Review of a minibinder series against Ehrlichia chaffeensis ribonuclease H

The target is ribonuclease H from Ehrlichia chaffeensis, an enzyme that cleaves the RNA strand of RNA-DNA hybrids. Its binding site spans helices, loops and part of a strand, and combines aromatic surface with polar and charged residues.

Target sequence: MKDELNKVVIYTDGACSGNPGPGGWAAVLLFDDNEKTICGNDSDTTNNRMELTAVIEALKLLKVAYNVDLYTDSVYVKDGITLWIRKWKVNGWKTANKMPVKNLELWLELDSLANFHKVTWYWVRAHVGDLYNQKADMLARSQIVR

The starting design is a helical minibinder of 76 residues: QHLTAAEFNAYEIQDILRKLRRRAPTNATAARLLPRVEEIARKLPPGSSIRELRAEASRRFSSDDMIFLYDVQDSP

Folding the sequences together gives this model.
Amino acid sequence: MKDELNKVVIYTDGACSGNPGPGGWAAVLLFDDNEKTICGNDSDTTNNRMELTAVIEALKLLKVAYNVDLYTDSVYVKDGITLWIRKWKVNGWKTANKMPVKNLELWLELDSLANFHKVTWYWVRAHVGDLYNQKADMLARSQIVR
Amino acid sequence: QHLTAAEFNAYEIQDILRKLRRRAPTNATAARLLPRVEEIARKLPPGSSIRELRAEASRRFSSDDMIFLYDVQDSP
């Protein structure tokens, strides 16, 4: 009906060889009958930046609002979405030491995208072996360039 | 030169501990958190990843302490 959005299932992962160091990110997007993968790299980054980038790029790929089921094993993404962003919006995006939060530009973009779509977050554990989570991990690692 | 998954996981956990130890003499938060992170690491099953360490820490630590821990992990 009029409130029904298209649906997608997304799995994301990021990886870094050294931290900081060269990194890669990937997302696997599952539409009804189709699978799409996207990935990329960064020569000087962190694991957490790659985790955020994977989610951001996957959501940016969607040009209209979707019902998104998003799976990640990133505790960093989980803590930001469930706890930190609400506090940061009230305190002007500052840490306890009154310094700007790290990765602020990525957090702002993620917050904007998460509000544009209808996102349901699924926080997966590393040992709850999902084939697509493993695929996203393998693809992210494959993107790391020395 | 390849590490097994278990060897890589152990390296990552020891890496964050090493970063905390390096900072503890001059950073009160690092000094306070170091023994708590060491205890979590000792209690994790063998072969556990740093993601499992962070998940357990997230259940125990304040948001500010977790943000500090992530910042340390992501630093040289």

All structures and binding outcomes here are predicted by computation, not measured in a laboratory. Each step mutates the best design so far and is compared with it.

Step 1. When S63N and D71H are introduced, the predicted complex is far weaker. In the binder's fourth helix, Ser63 grazes target Leu83, Trp84 and Lys87, while Asp71 rests against target Lys102. The variant has no reliable pose, and this step cannot separate the two mutations.

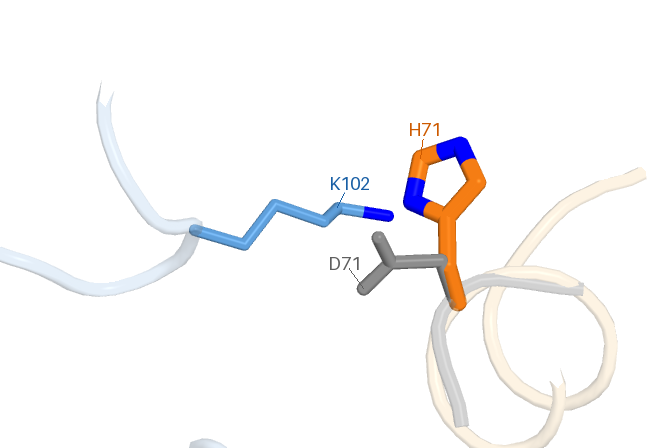
D71H beside target Lys102, with the variant laid onto the earlier design's pose, the old side chain gray, the new one orange and the target's residues blue. Dashes in these pictures mark polar contacts in a single prediction; the text follows the consensus of the predictions, so the two can differ.

Step 2. All told, the D71E and P76Q variant is predicted to bind more weakly. Glu71 keeps the contact with target Lys102, but Gln76, at the binder's tail, only brushes the target Pro20 that proline lay against. Reduced packing may contribute, though the longer acid could also carry a cost.

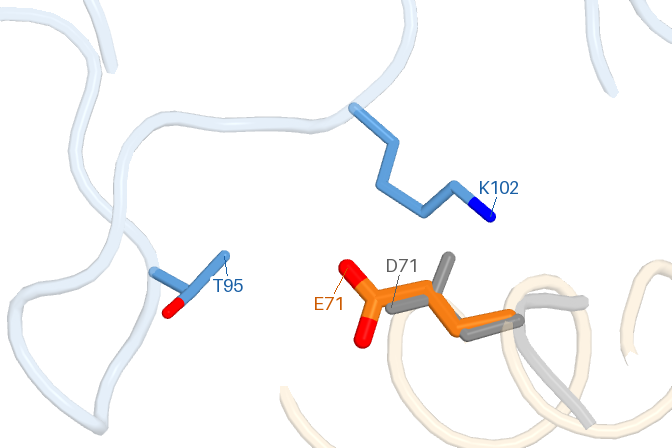
D71E with target Thr95 and Lys102.

Step 3. In predicted binding, E52I with D71E makes the binder inferior to the best design so far. Position 52, in the third helix, has no lasting target contact as either residue, and Glu71 still meets target Lys102. However, the pose shifts, and binder Arg51 loses its salt bridges to target Asp13 and Glu51 and its packing against target Asp73. The harm may therefore be indirect.

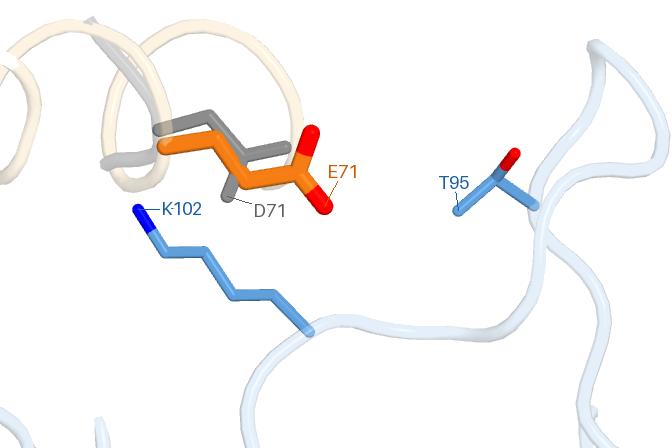
D71E near target Thr95 and Lys102.

Step 4. In the model, I67F renders the binder far less sticky toward the target. Ile67, in the fourth helix, nestles against target Trp84 and Trp88, whereas the phenylalanine variant cannot be placed with confidence. Both side chains are hydrophobic, so the likely problem is fitting a larger, rigid ring against the tryptophans.

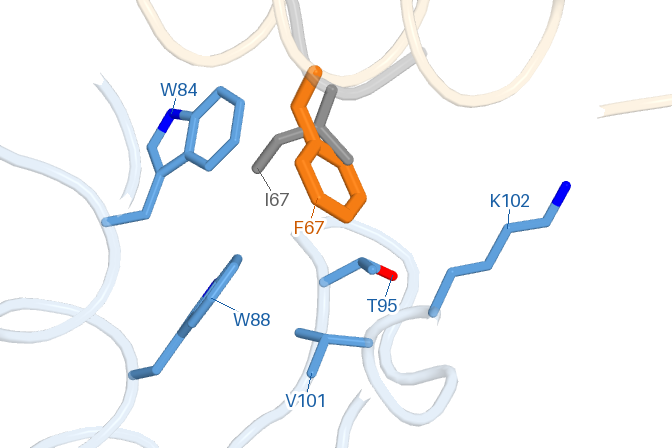
I67F among target Trp84, Trp88, Thr95, Val101 and Lys102.

Step 5. If S63V is made, binding is expected to be far poorer. Binder Ser63 only skims target Leu83, Trp84 and Lys87, yet valine leaves no dependable pose. Such light contacts do not explain so large a loss. The result does suggest that S63N could have contributed in step 1.

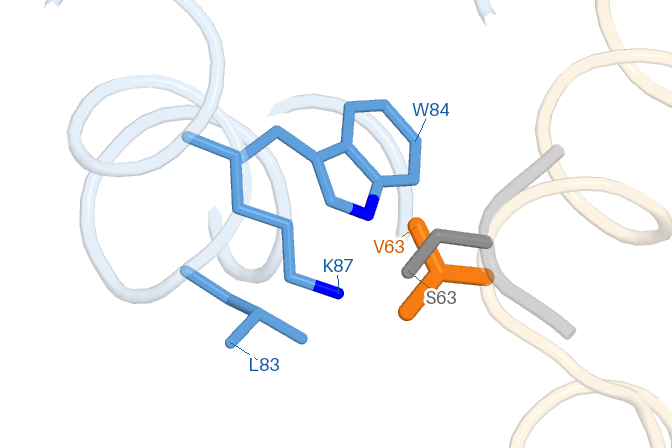
S63V beside target Leu83, Trp84 and Lys87.

Step 6. When Y70H is introduced, the modelled complex is far tighter. Tyr70, in the fourth helix, lies against target Val75, Tyr76 and Trp84 and hydrogen bonds to the backbone of that Tyr76. Histidine keeps the aromatic contacts and hydrogen bonds to target Asn48 instead. Its smaller, polar ring seems better suited to this boundary between aromatic and polar surface. Y70H is carried forward.

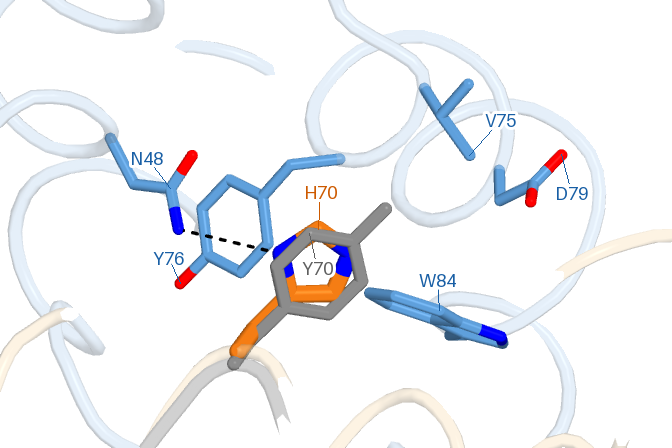
Y70H among target Asn48, Val75, Tyr76, Asp79 and Trp84.

Step 7. Overall, the R51S variant is predicted to bind about as well as the best design so far. Arg51, in the third helix, forms salt bridges with target Asp13, Glu51 and Asp73, but also sits near the positive target Arg141. Serine trades these for a hydrogen bond to the backbone of target Asp73, and binder Arg54 gains contact with target Val75. The gains and losses appear to cancel, and the mutation is not kept.

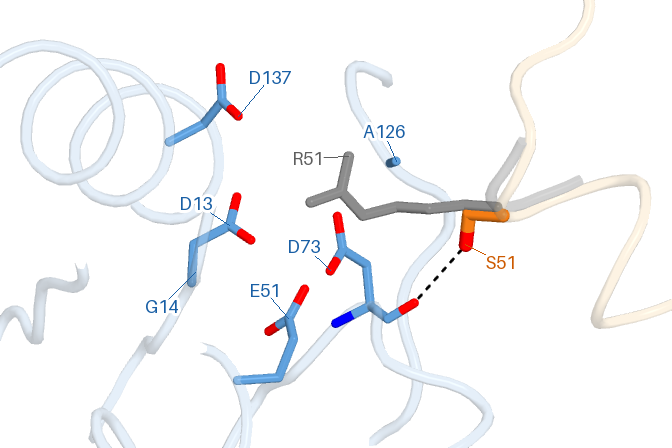
R51S with target Asp13, Gly14, Glu51, Asp73, Ala126 and Asp137.

Step 8. For binding the target, R59M with S75V is computed to be inferior to the best design so far. Met59, in the third helix, removes a positive charge near target Arg125 but finds no stable contact. Val75, in the binder's tail, brushes target Asn19 and Pro20 just as serine does. These contacts leave the decline unexplained.

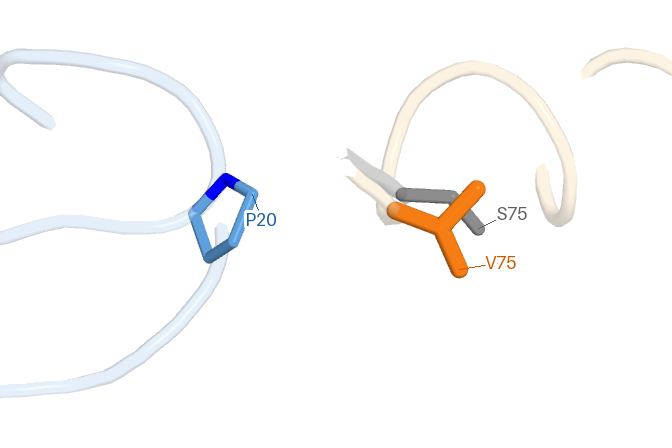
S75V near target Pro20.

Step 9. As modelled, P76F leaves the binder no more or less sticky. Phenylalanine rests on target Pro20 as proline does, so the larger ring apparently adds little. Elsewhere, binder Arg51 gains contact with target Ala126, while binder Ala55 loses contact with target Trp123.

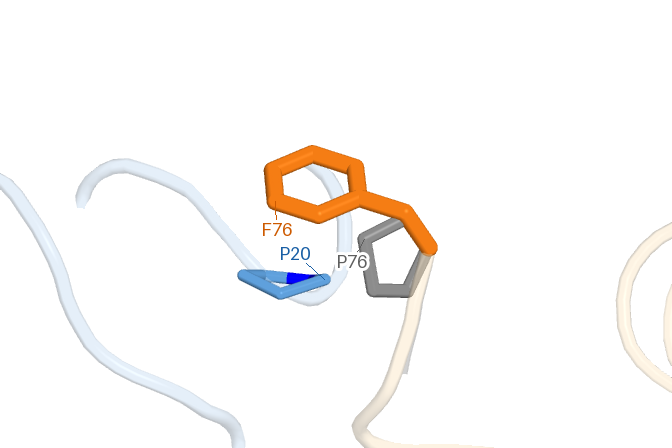
P76F beside target Pro20.

Step 10. If A55V is made, predicted binding is comparable. This third-helix position switches its contact from target Trp123 to target Val75, plausibly an even exchange of nonpolar partners. Binder Glu52 also gains a salt bridge to target Arg125, without a net benefit.

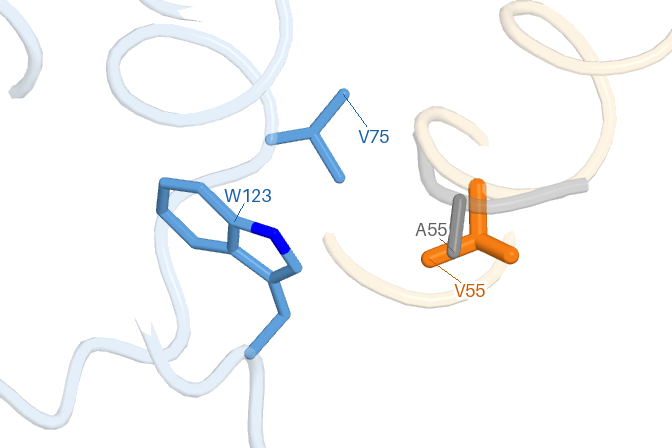
A55V with target Val75 and Trp123.

Step 11. When F8R and R54M are introduced, the computed complex is tighter. Phe8, in the first helix, has no steady partner, while Arg8 lies against target Arg141 despite their like charges. In the third helix, Arg54 only grazes target Asn47 and Val75, while methionine settles against that valine, a sensible nonpolar match.

Binder Glu52 and Asp64 also gain salt bridges to target Arg125 and Lys87, respectively, although binder Ala55 leaves target Trp123 and binder Ser63 loses a hydrogen bond to target Trp84. Neither mutation can be credited alone, and both are carried forward.

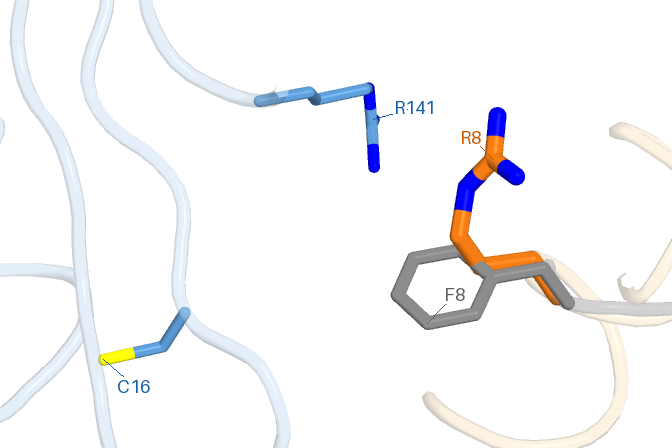
F8R near target Cys16 and Arg141.

Step 12. All told, the M54V and M66T variant is expected to bind no differently. Binder Val54 preserves the packing against target Val75, suggesting that a shorter nonpolar side chain can serve. In the fourth helix, Thr66 sits against target Trp84, which methionine only skims, but the pair brings no net gain.

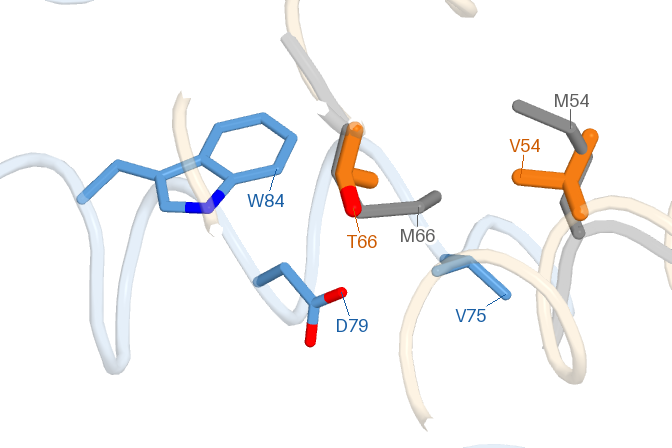
M66T and M54V with target Val75, Asp79 and Trp84.

Step 13. In predicted affinity, D74W makes the binder far inferior to the best design so far. Asp74, in the fourth helix, hydrogen bonds to target Asn19 and Asn48 and fits against target Thr46. Tryptophan yields no trustworthy pose, probably because its bulky ring cannot reproduce the bonding of a small carboxylate in this polar spot.

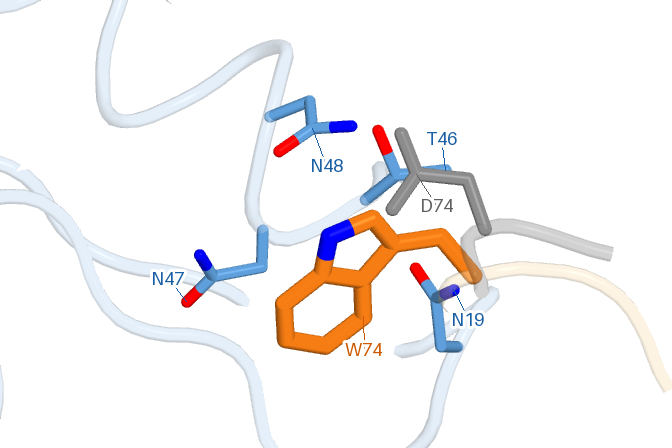
D74W among target Asn19, Thr46, Asn47 and Asn48.

Step 14. In the model, E52T with D71E leaves the binder about as sticky as before. Binder Thr52 gives up the salt bridge to target Arg125, while binder Glu71 reaches target Lys102, which Asp71 now scarcely meets. The effects may offset each other, or both may be small. This cautions against blaming D71E alone for steps 2 and 3.

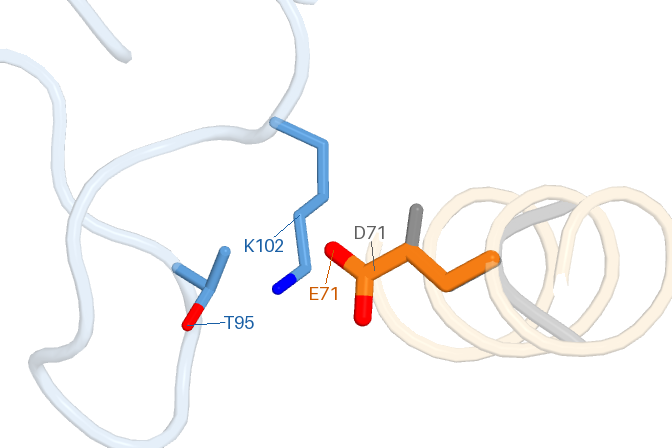
D71E alongside target Thr95 and Lys102.

Step 15. If R8Q and D64W are made, binding is predicted to be poorer. Binder Gln8 loses contact with target Arg141. In the fourth helix, Trp64 lies against target Thr95 and Ala96 but cannot keep aspartate's salt bridge to target Lys87. The bridge from binder Glu52 to target Arg125 also disappears. Lost charge pairing is a plausible cause, though neither mutation is tested alone.

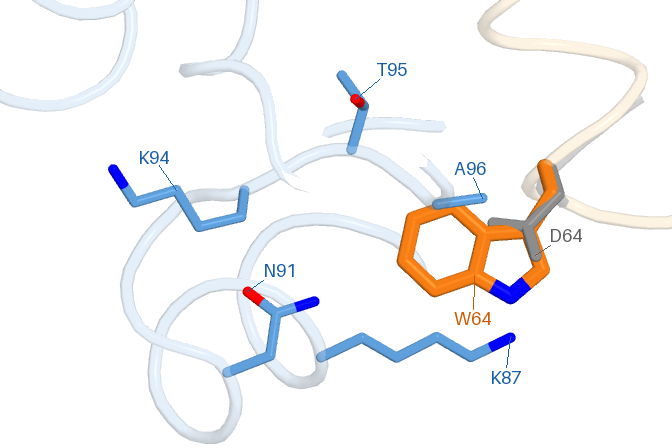
D64W with target Lys87, Asn91, Lys94, Thr95 and Ala96.

Step 16. When R51S is introduced into the current background, the predicted complex is tighter. Serine again exchanges arginine's salt bridges for a hydrogen bond to the backbone of target Asp73. Binder Ala55 regains target Trp123, binder His70 gains target Val75, and binder Gln73 replaces His70 in hydrogen bonding to target Asn48.

Unlike in step 7, the binder carries Arg8 and Met54. With Arg8 already beside target Arg141, removing another nearby positive charge may matter more, or the smaller residue may let the interface settle. R51S is carried forward.

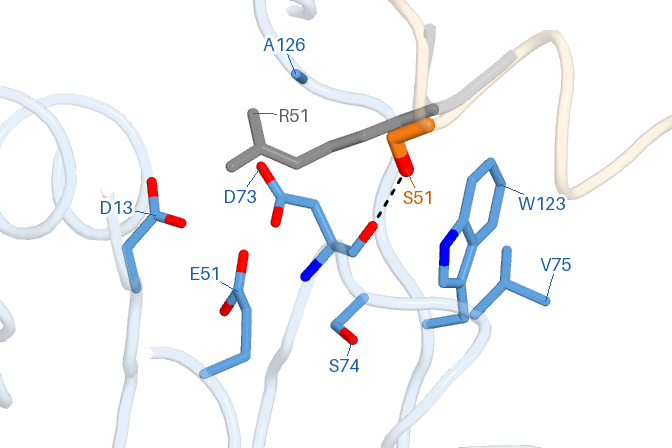
R51S with target Asp13, Glu51, Asp73, Val75, Trp123 and Ala126.

Step 17. On balance, the P76V variant is computed to bind no differently. Valine maintains the tail's contact with target Pro20, as phenylalanine does in step 9, which suggests that various nonpolar side chains suffice.

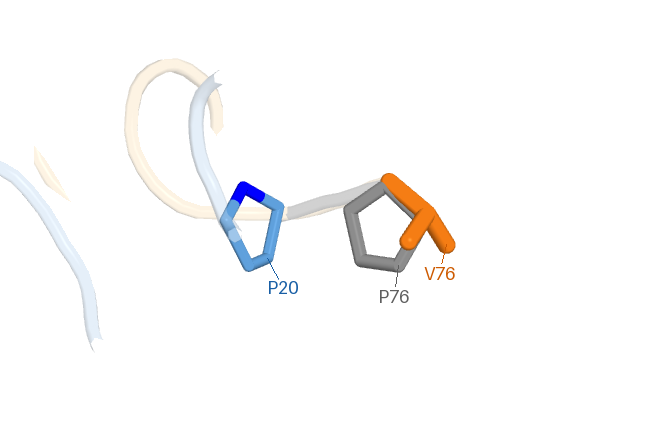
P76V beside target Pro20.

Step 18. In predicted binding, S63P puts the binder on par with the best design so far. Proline, like serine, makes only glancing contact with target Leu83 and Trp84. Proline may suit the local backbone better than valine or asparagine does, but the background has also changed since those were tried, so the reason remains uncertain.

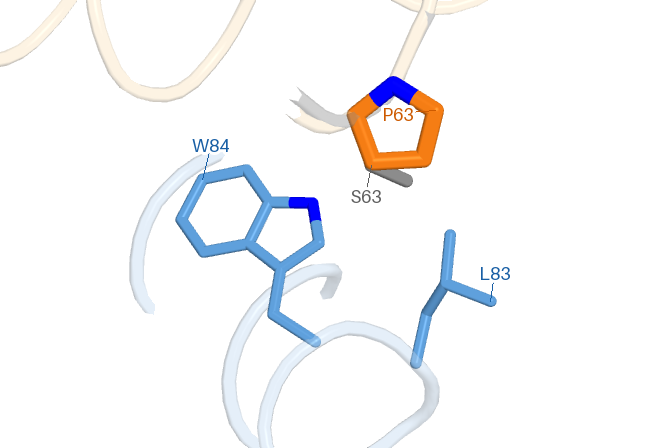
S63P near target Leu83 and Trp84.

The best design overall comes from step 16 and carries F8R, R51S, R54M and Y70H. It is predicted to bind far better than the starting design, with a confidently modelled interface.

Final sequence: QHLTAAERNAYEIQDILRKLRRRAPTNATAARLLPRVEEIARKLPPGSSISELMAEASRRFSSDDMIFLHDVQDSP

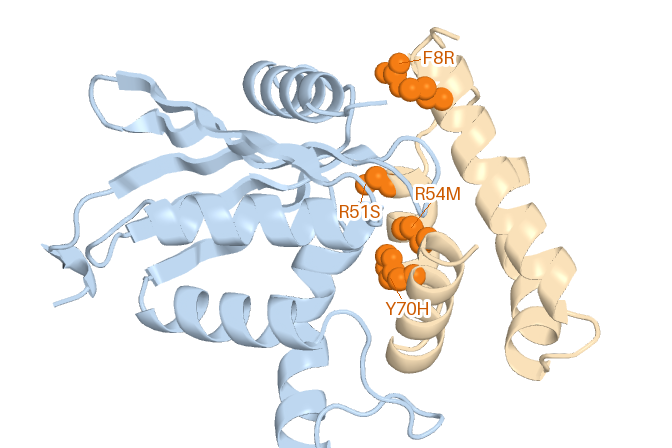
The whole final complex, with the target pale blue, the binder pale orange and the side chains that differ from the start as orange spheres.

The predictions favor a fourth helix with compact, well-matched side chains: Ile67 against target Trp84 and Trp88, His70 against target Val75, Tyr76 and Trp84, and Asp74 bonding to target Asn19, Thr46 and Asn48. In the third helix they favor a small polar residue at 51, once Arg8 and Met54 are present, and are consistent with nonpolar residues at 54 and 55 facing target Val75 and Trp123.

Around this core, binder Asp64 and Glu52 pair with target Lys87 and Arg125, although Glu52 appears replaceable. Binder Arg8 meets target Arg141, with its own contribution unresolved, and binder position 76 accepts proline, valine or phenylalanine. Binder Lys19, Ser58 and Gln73 supply hydrogen bonds whose importance is untested.

The predictions argue against bulky aromatics at binder positions 67 and 74 and valine at 63, with less certain warnings about asparagine at 63 and tryptophan at 64. They also give no reason to insist on an arginine for the target's acidic cluster, where serine is predicted to do as well or better.